# Nanobody substitutions against a thiamine biosynthesis protein

The target is a thiamine biosynthesis protein from Eustigmatophyceae: MKKKIYTNSGTWILINGEVYITNYTINLDQLFEFFNINKSLLITEYNQVILKPLLCSKTFLGSFDRIEFVTIVGGG

The starting nanobody, numbered sequentially along its chain: DVQLQESGGGLVQAGGSLRLSCAASGSLSSQYEMGWWRQAPGKEREFVARIYGGVLIYLADSVKGRFTISIDSAENTLALQMNRLKPEDTAVYYCFASNGNDYWGQGTQVTVSS

Predicted complex (target, then binder):
């Protein structure tokens, strides 16, 4: 069985102000899955632009991309 | 349920390297957050490294540049490669996985002598 070890620093991505690293191409839907986020309950900003949920599977993350997840305030 | 078992701990001189492995049993999906935490004597357990879905990595500042985390999906194992070890890395290292429910290993001792 092959064992892969990624020794390069990889792509870094800023998510809610914290730096994450990946050596893989990932999209925003994968990010919601990783964090167990219901994307209909959040506003997603991709590089300071509010992104429609339908575009998340087609939005791939690259170096220095800034993603912000903002909770929808429901008057509470 | 998932059962986690760490291995690879031991005694090493400062500047040395160790590789920890964590074997997982049971149903482990690619959506699991997996990672490593450690607990030094007299201290609370602290975060070391985590990997989401096998691809997205987050490291504690104290280990950046020295530790690498990876998953071998075929062997259902999580690895922590620890390089340039320091005495302050001495701790029991725990494997961790979460899918909303948290699963912990029993821990493996790492001791770094000066």
């Amino acid at each position: 069985m092959k064992k892969k070890i990624y020794t390069n620093s990889g792509t870094w991505i800023l998510i809610n102000g914290e730096v994450y690293i990946t050596n893989y191409t990932i999209n925003l839907d994968q990010l919601f899955e990783f964090f167990n986020i219901n994307k209909s309950l959040l506003i997603t900003e991709y590089n300071q632009v509010i992104l429609k949920p339908l575009l998340c599977s087609k939005t791939f993350l690259g170096s220095f991309d800034r993603i912000e997840f903002v909770t929808i305030v429901g008057g509470g | 349920d998932v059962q986690l078992q760490e291995s690879g701990g031991g005694l090493v001189q400062a500047g040395g390297s160790l590789r920890l492995s964590c074997a997982a049993s049971g149903s482990l999906s690619s959506q699991y957050e997996m990672g490593w935490w450690r607990q030094a004597p007299g201290k609370e357990r602290e975060f070391v490294a985590r990997i989401y879905g096998g691809v997205l990595i987050y490291l504690a500042d104290s280990v950046k540049g020295r530790f690498t985390i990876s998953i071998d999906s075929a062997e259902n194992t999580l690895a922590l490669q620890m390089n340039r070890l320091k005495p302050e890395d001495t701790a029991v290292y725990y494997c961790f996985a979460s899918n909303g429910n948290d699963y912990w290993g029993q821990g493996t001792q790492v001791t770094v002598s000066s």

All structures and effects here come from comparing computer predictions, not from measurement.

## Round 1: Q31R, V55Y, L56D, Y58E

What do new charges in CDR1 and CDR2, plus a tyrosine, do? They give a far poorer predicted binder, with no reliable placement on the target. In the baseline, binder L56 lies against target Y20, F34 and F35, an aromatic patch that probably disfavors aspartate. Binder Q31 and Y58 hydrogen-bond to target E33 and E18 respectively, so E58 may also bring acid against acid.

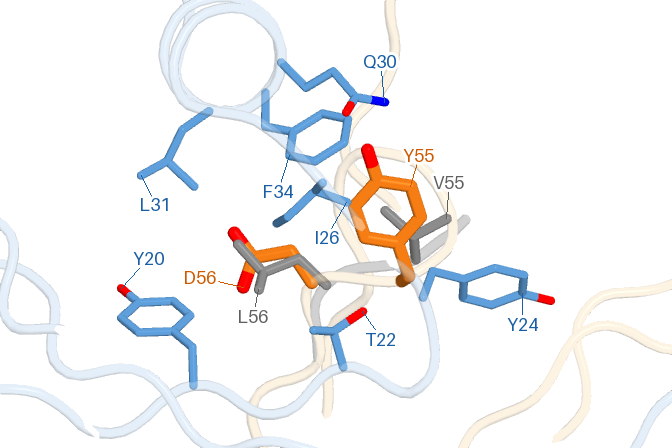
V55Y and L56D, overlaid on the baseline pose near target Y20, Y24 and F34, with old side chains gray, new ones orange and target residues blue. These views use one predicted model apiece and draw its polar contacts as dashes; the text counts only contacts that most of the models share.

## Round 2: Y52N, V55L, L56K

How does a more polar CDR2 fare? It is a much poorer predicted binder, and its pose is uncertain. Binder Y52 shares the aromatic patch with L56, while V55 touches target Y24 and F34. Asparagine and lysine plausibly cover those rings less well.

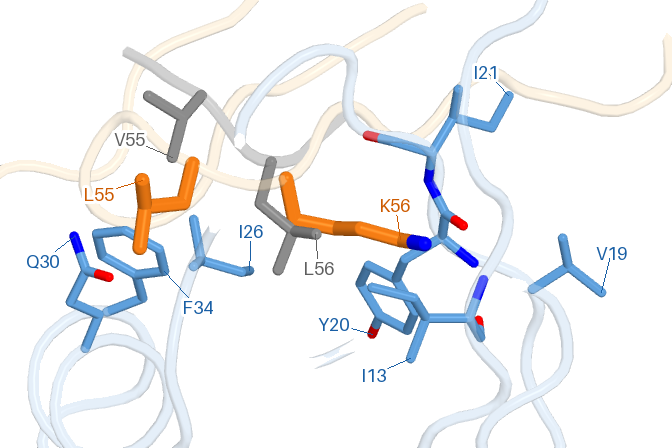
V55L and L56K, overlaid on the baseline pose near target Y20, I26 and F34.

## Round 3: G53R, Y58H

What about arginine and histidine in CDR2? The variant is a better predicted binder and becomes the baseline. Binder G53 only grazes target F34, whereas R53 rests against it and forms a salt bridge with target E33 on the same helix. Binder H58 retains tyrosine's hydrogen bond to target E18 and its contact with Y20, though it packs less against E18. The arginine's added contacts are a plausible cause, but neither substitution is tested alone.

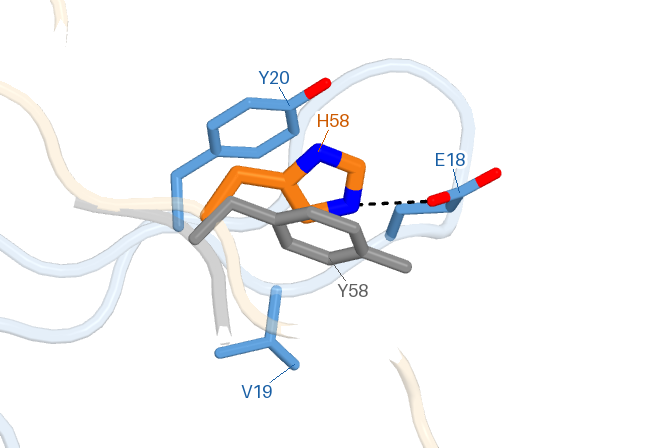
Y58H beside target E18, V19 and Y20.

## Round 4: V55F, L56W, I57N

Do two aromatics and an amide suit CDR2? The result is a far poorer predicted binder that finds no dependable pose. Large rings may crowd the space that binder V55 and L56 fill beside target F34. Binder I57 pairs backbone to backbone with target I21, and asparagine also removes the hydrophobic side chain lying against that residue.

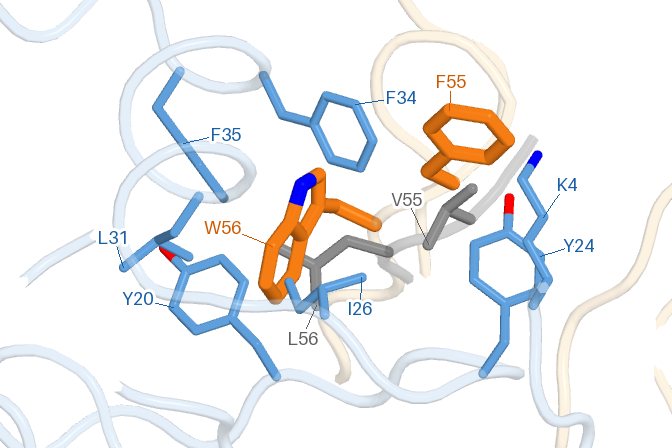
L56W and V55F near target Y20, Y24, F34 and F35.

## Round 5: Y52F, V55E, L56T

What follows from phenylalanine, glutamate and threonine in this loop? Again the predicted binder is far poorer, with its position unresolved. Binder Y52, now touching target F34 and F35, keeps its ring. However, glutamate brings charge to V55's place by target Y24 and F34, and threonine is shorter and more polar than leucine. Either could weaken hydrophobic packing.

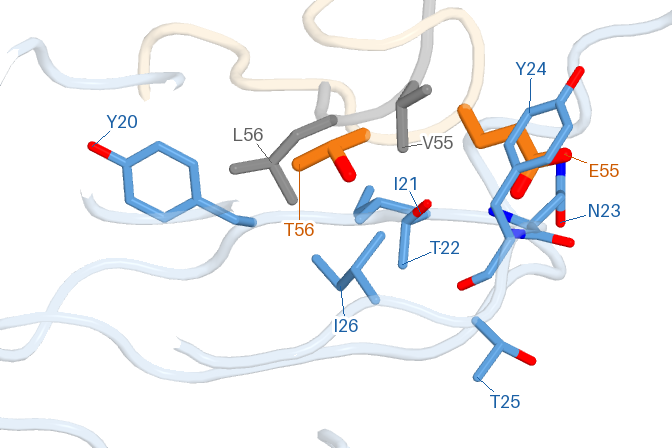
V55E and L56T, overlaid on the baseline pose near target Y20, T22 and Y24.

## Round 6: Y52D, R53S, L56V

How do smaller CDR2 side chains compare? They make a much poorer predicted binder, which cannot be placed with confidence. Binder Y52, R53 and L56 all meet target F34, so shrinking them together probably leaves it poorly covered. Serine also cannot form the salt bridge with target E33.

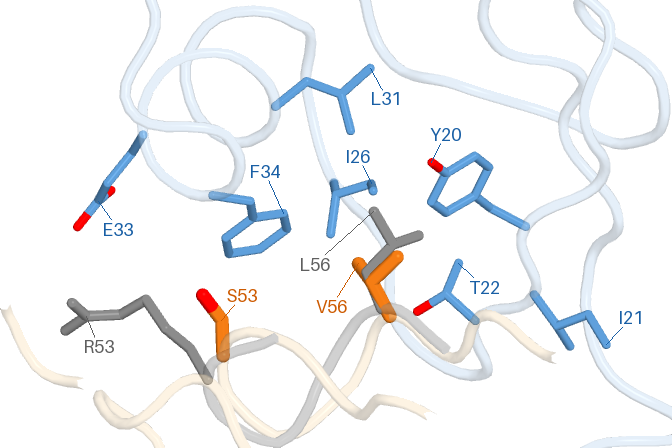
L56V and R53S, overlaid on the baseline pose near target Y20, E33 and F34.

## Round 7: Y32Q, G100S, N101G

What happens when CDR1 and CDR3 change together? A better predicted binder emerges, and all three substitutions carry forward. Binder Y32 has no lasting target contact, but Q32 hydrogen-bonds to the backbone of target E33 and F34. An amide suits exposed backbone groups near a helix end. Binder positions 100 and 101 make no steady contact before or after, yet the pose shifts, so they may contribute indirectly.

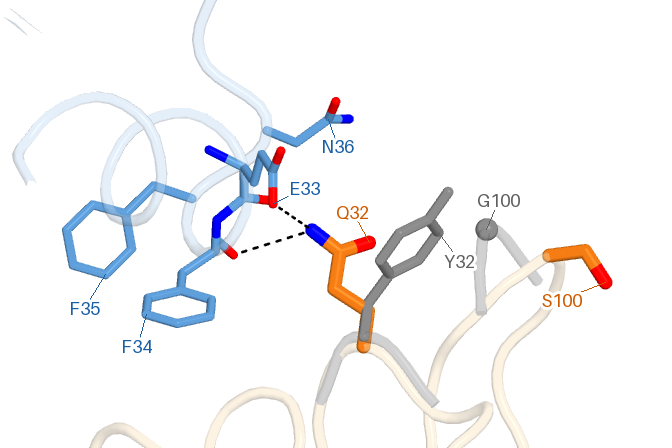
Y32Q and G100S, with target E33, F34, F35 and N36.

## Round 8: Y52F, L56I, I57L, L59Q

Does it matter when mostly similar side chains are swapped in CDR2? This variant is a far poorer predicted binder, without a trustworthy pose. Binder positions 52, 56 and 57 stay hydrophobic, and L59 only brushes target N8 to begin with. Altered branching may spoil the fit against the target's aromatic patch and I21.

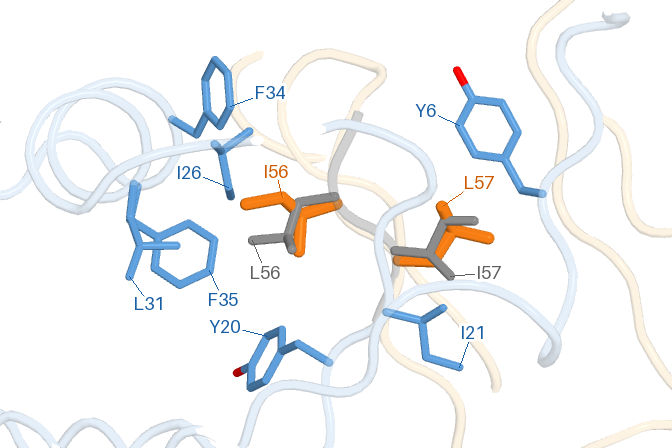
L56I and I57L near target Y20, I21, F34 and F35.

## Round 9: Q31I, Q32Y, H58Y, G101N

What if three starting residues return, along with an isoleucine in CDR1? The predicted binder is much poorer, and its placement is unreliable. Binder Q31 no longer contacts the target steadily in the baseline, nor does G101, while H58 rests on target Y20. Losing the amide through which binder Q32 meets the target backbone is a possible cause, though earlier designs dock with Y32, Y58 and N101.

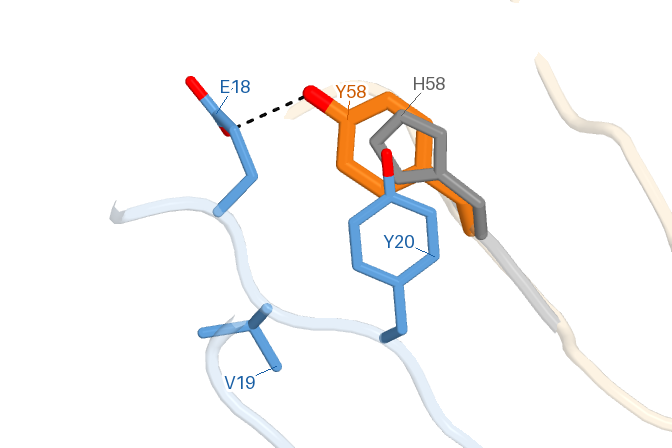
H58Y beside target E18, V19 and Y20.

## Round 10: Q31M, S98H

What do methionine in CDR1 and histidine in CDR3 change? The variant is an about equally good predicted binder, and the baseline stays. Neither position holds a target contact with its old or new side chain, which fits the lack of effect.

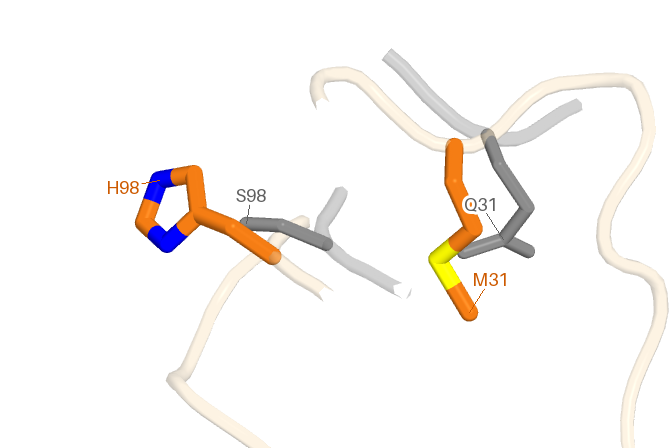
Q31M and S98H, with no target residue close enough to draw.

## Round 11: S29T, Q31M, N99D

And if threonine and aspartate accompany that methionine? As a predicted binder, it is comparable to the baseline, which is retained. All three positions remain without steady target contacts, so even the added charge in CDR3 appears tolerated.

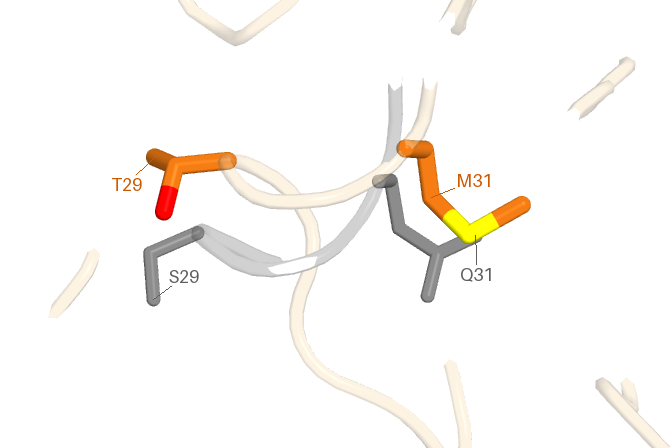
S29T and Q31M, with no target residue within drawing range.

## Round 12: L56W, H58F

How does a pair of aromatic substitutions in CDR2 fare? It yields a far poorer predicted binder with no settled pose. Binder L56 and H58 both touch target Y20. Rings can stack favorably, but tryptophan may be too large for leucine's place, and phenylalanine puts a wholly nonpolar group near target E18.

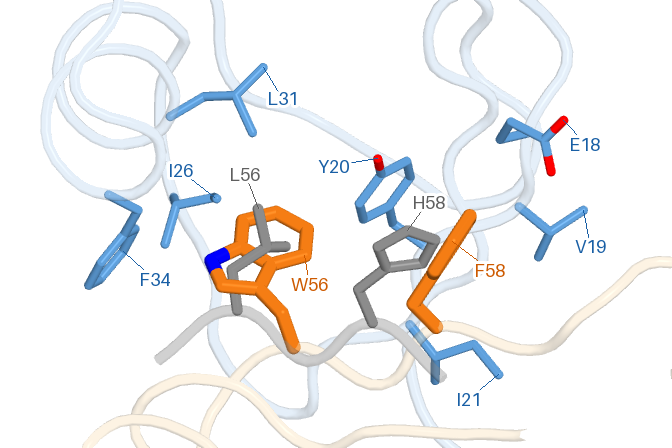
L56W and H58F near target E18, Y20 and F34.

## Round 13: Y52F, G54A, L56F, I57L

What comes of phenylalanines, alanine and leucine across CDR2? This too is a far poorer predicted binder, and its docking is uncertain. Phenylalanine may fit the aromatic patch less well than binder L56. Binder G54 only skims target Y24, but replacing glycine could restrict the loop's backbone.

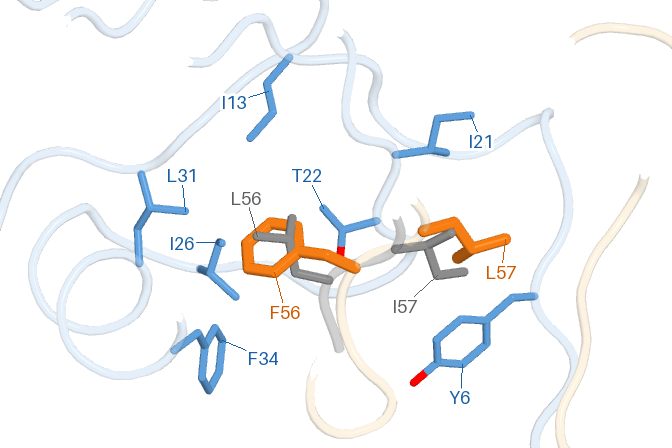
L56F and I57L near target I21, L31 and F34.

## Round 14: S29T, E33Y, M34V, S98H

What do three CDR1 substitutions and a CDR3 histidine bring? They produce a better predicted binder, which becomes the baseline. None of these positions contacts the target steadily, before or after. Elsewhere, binder I57 gains contact with target T7, and Q32 loses its hydrogen bond to the backbone of target E33.

S29T and S98H each appear in an earlier variant with little effect, which tentatively points to the binder's E33Y or M34V, perhaps through loop shape. The contacts alone do not explain the gain.

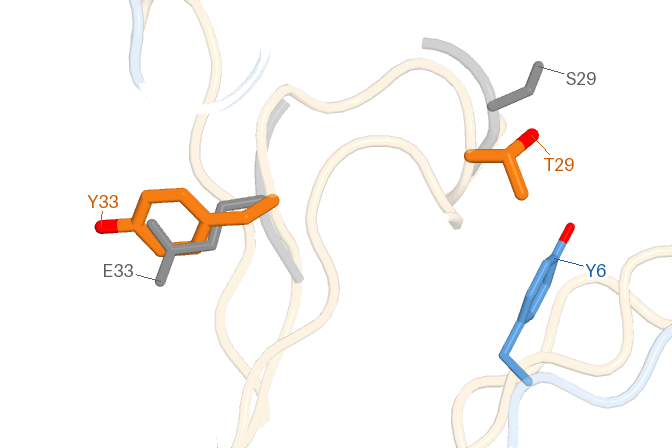
S29T and E33Y near target Y6, with the old binder overlaid on the new pose.

## Round 15: I51V, L56I

What do two conservative CDR2 substitutions do? They make a far poorer predicted binder. Binder I56 keeps leucine's contacts with target Y20, F34 and F35 and adds I26, while position 51 has no steady contact either way. However, binder Q32 loses its hydrogen bond to the backbone of target F34, and Y52 loses contact with that residue. A subtle change of shape seems to dislodge neighboring contacts, although either substitution could be responsible.

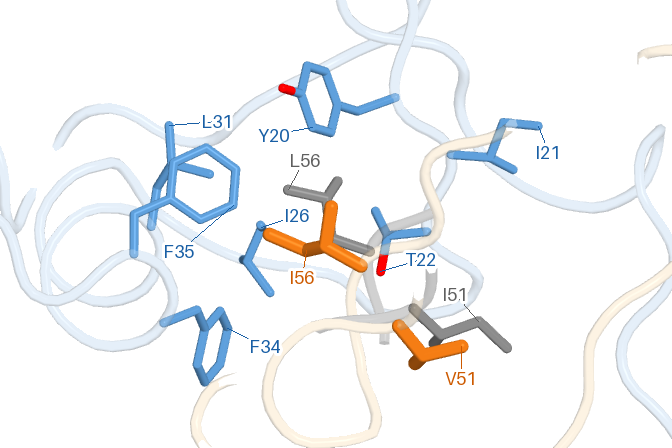
L56I and I51V, with target Y20, I26, F34 and F35.

## Round 16: G54W, L56N, L59I

How do tryptophan, asparagine and isoleucine sit in CDR2? The outcome is a much poorer predicted binder, lacking a credible pose. Binder G54 lightly touches target Y6 and Y24, where tryptophan may not fit, and L59 grazes target N8 and I21. Asparagine at 56 presumably suits the aromatic patch poorly.

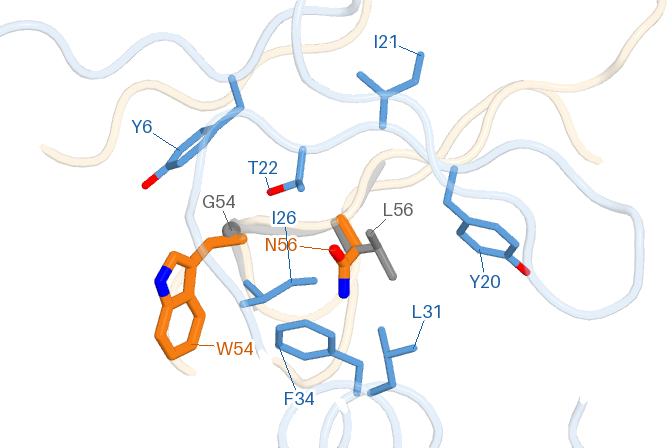
L56N and G54W, overlaid on the baseline pose near target Y6, Y20 and F34.

## The resulting design and the target's preferences

The best design comes from round 14 and includes the substitutions from rounds 3 and 7. It is a far better predicted binder than the start, with a confidently modelled interface: DVQLQESGGGLVQAGGSLRLSCAASGSLTSQQYVGWWRQAPGKEREFVARIYRGVLIHLADSVKGRFTISIDSAENTLALQMNRLKPEDTAVYYCFAHNSGDYWGQGTQVTVSS

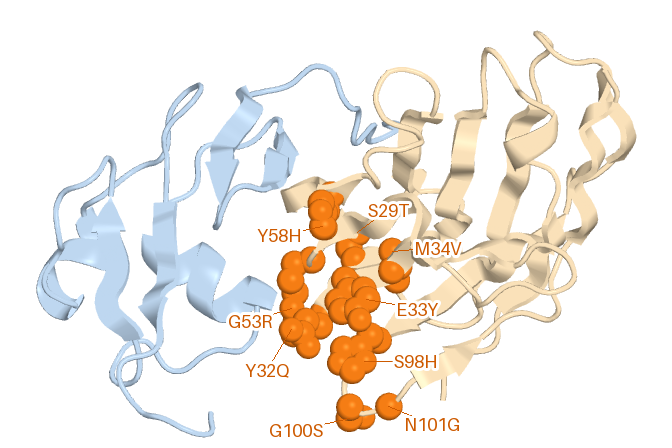
The whole final complex, with the target pale blue, the binder pale orange and side chains that differ from the start as orange spheres.

So what does this target want? The predictions favor a CDR2 that covers target Y20, Y24, F34 and F35, using aromatic Y52 and compact, hydrophobic V55 and L56. Every variant replacing L56 fares far worse, although it never changes alone. Backbone hydrogen bonds from binder V55 to target T22 and from I57 to I21 hold the loop along the target's strand, while I57's hydrophobic side chain meets target T7 and I21.

Around this core, the favored design has an amide at Q32 for the backbone of target F34, a long R53 against that residue and a small ring at H58 against target Y20. The salt bridge from R53 and the hydrogen bond from H58 do not persist in the final model. Binder framework residues F67, T68, I71 and D72 meet the target's loop at N8, Y6 and K3, while binder D61 sits near the like charge of target E18. These framework positions remain untested.

The predictions leave room for variation in CDR3 and parts of CDR1. They argue against charged, polar or bulky replacements at binder positions 55 and 56, and against assuming that a similar hydrophobic side chain can stand in for L56.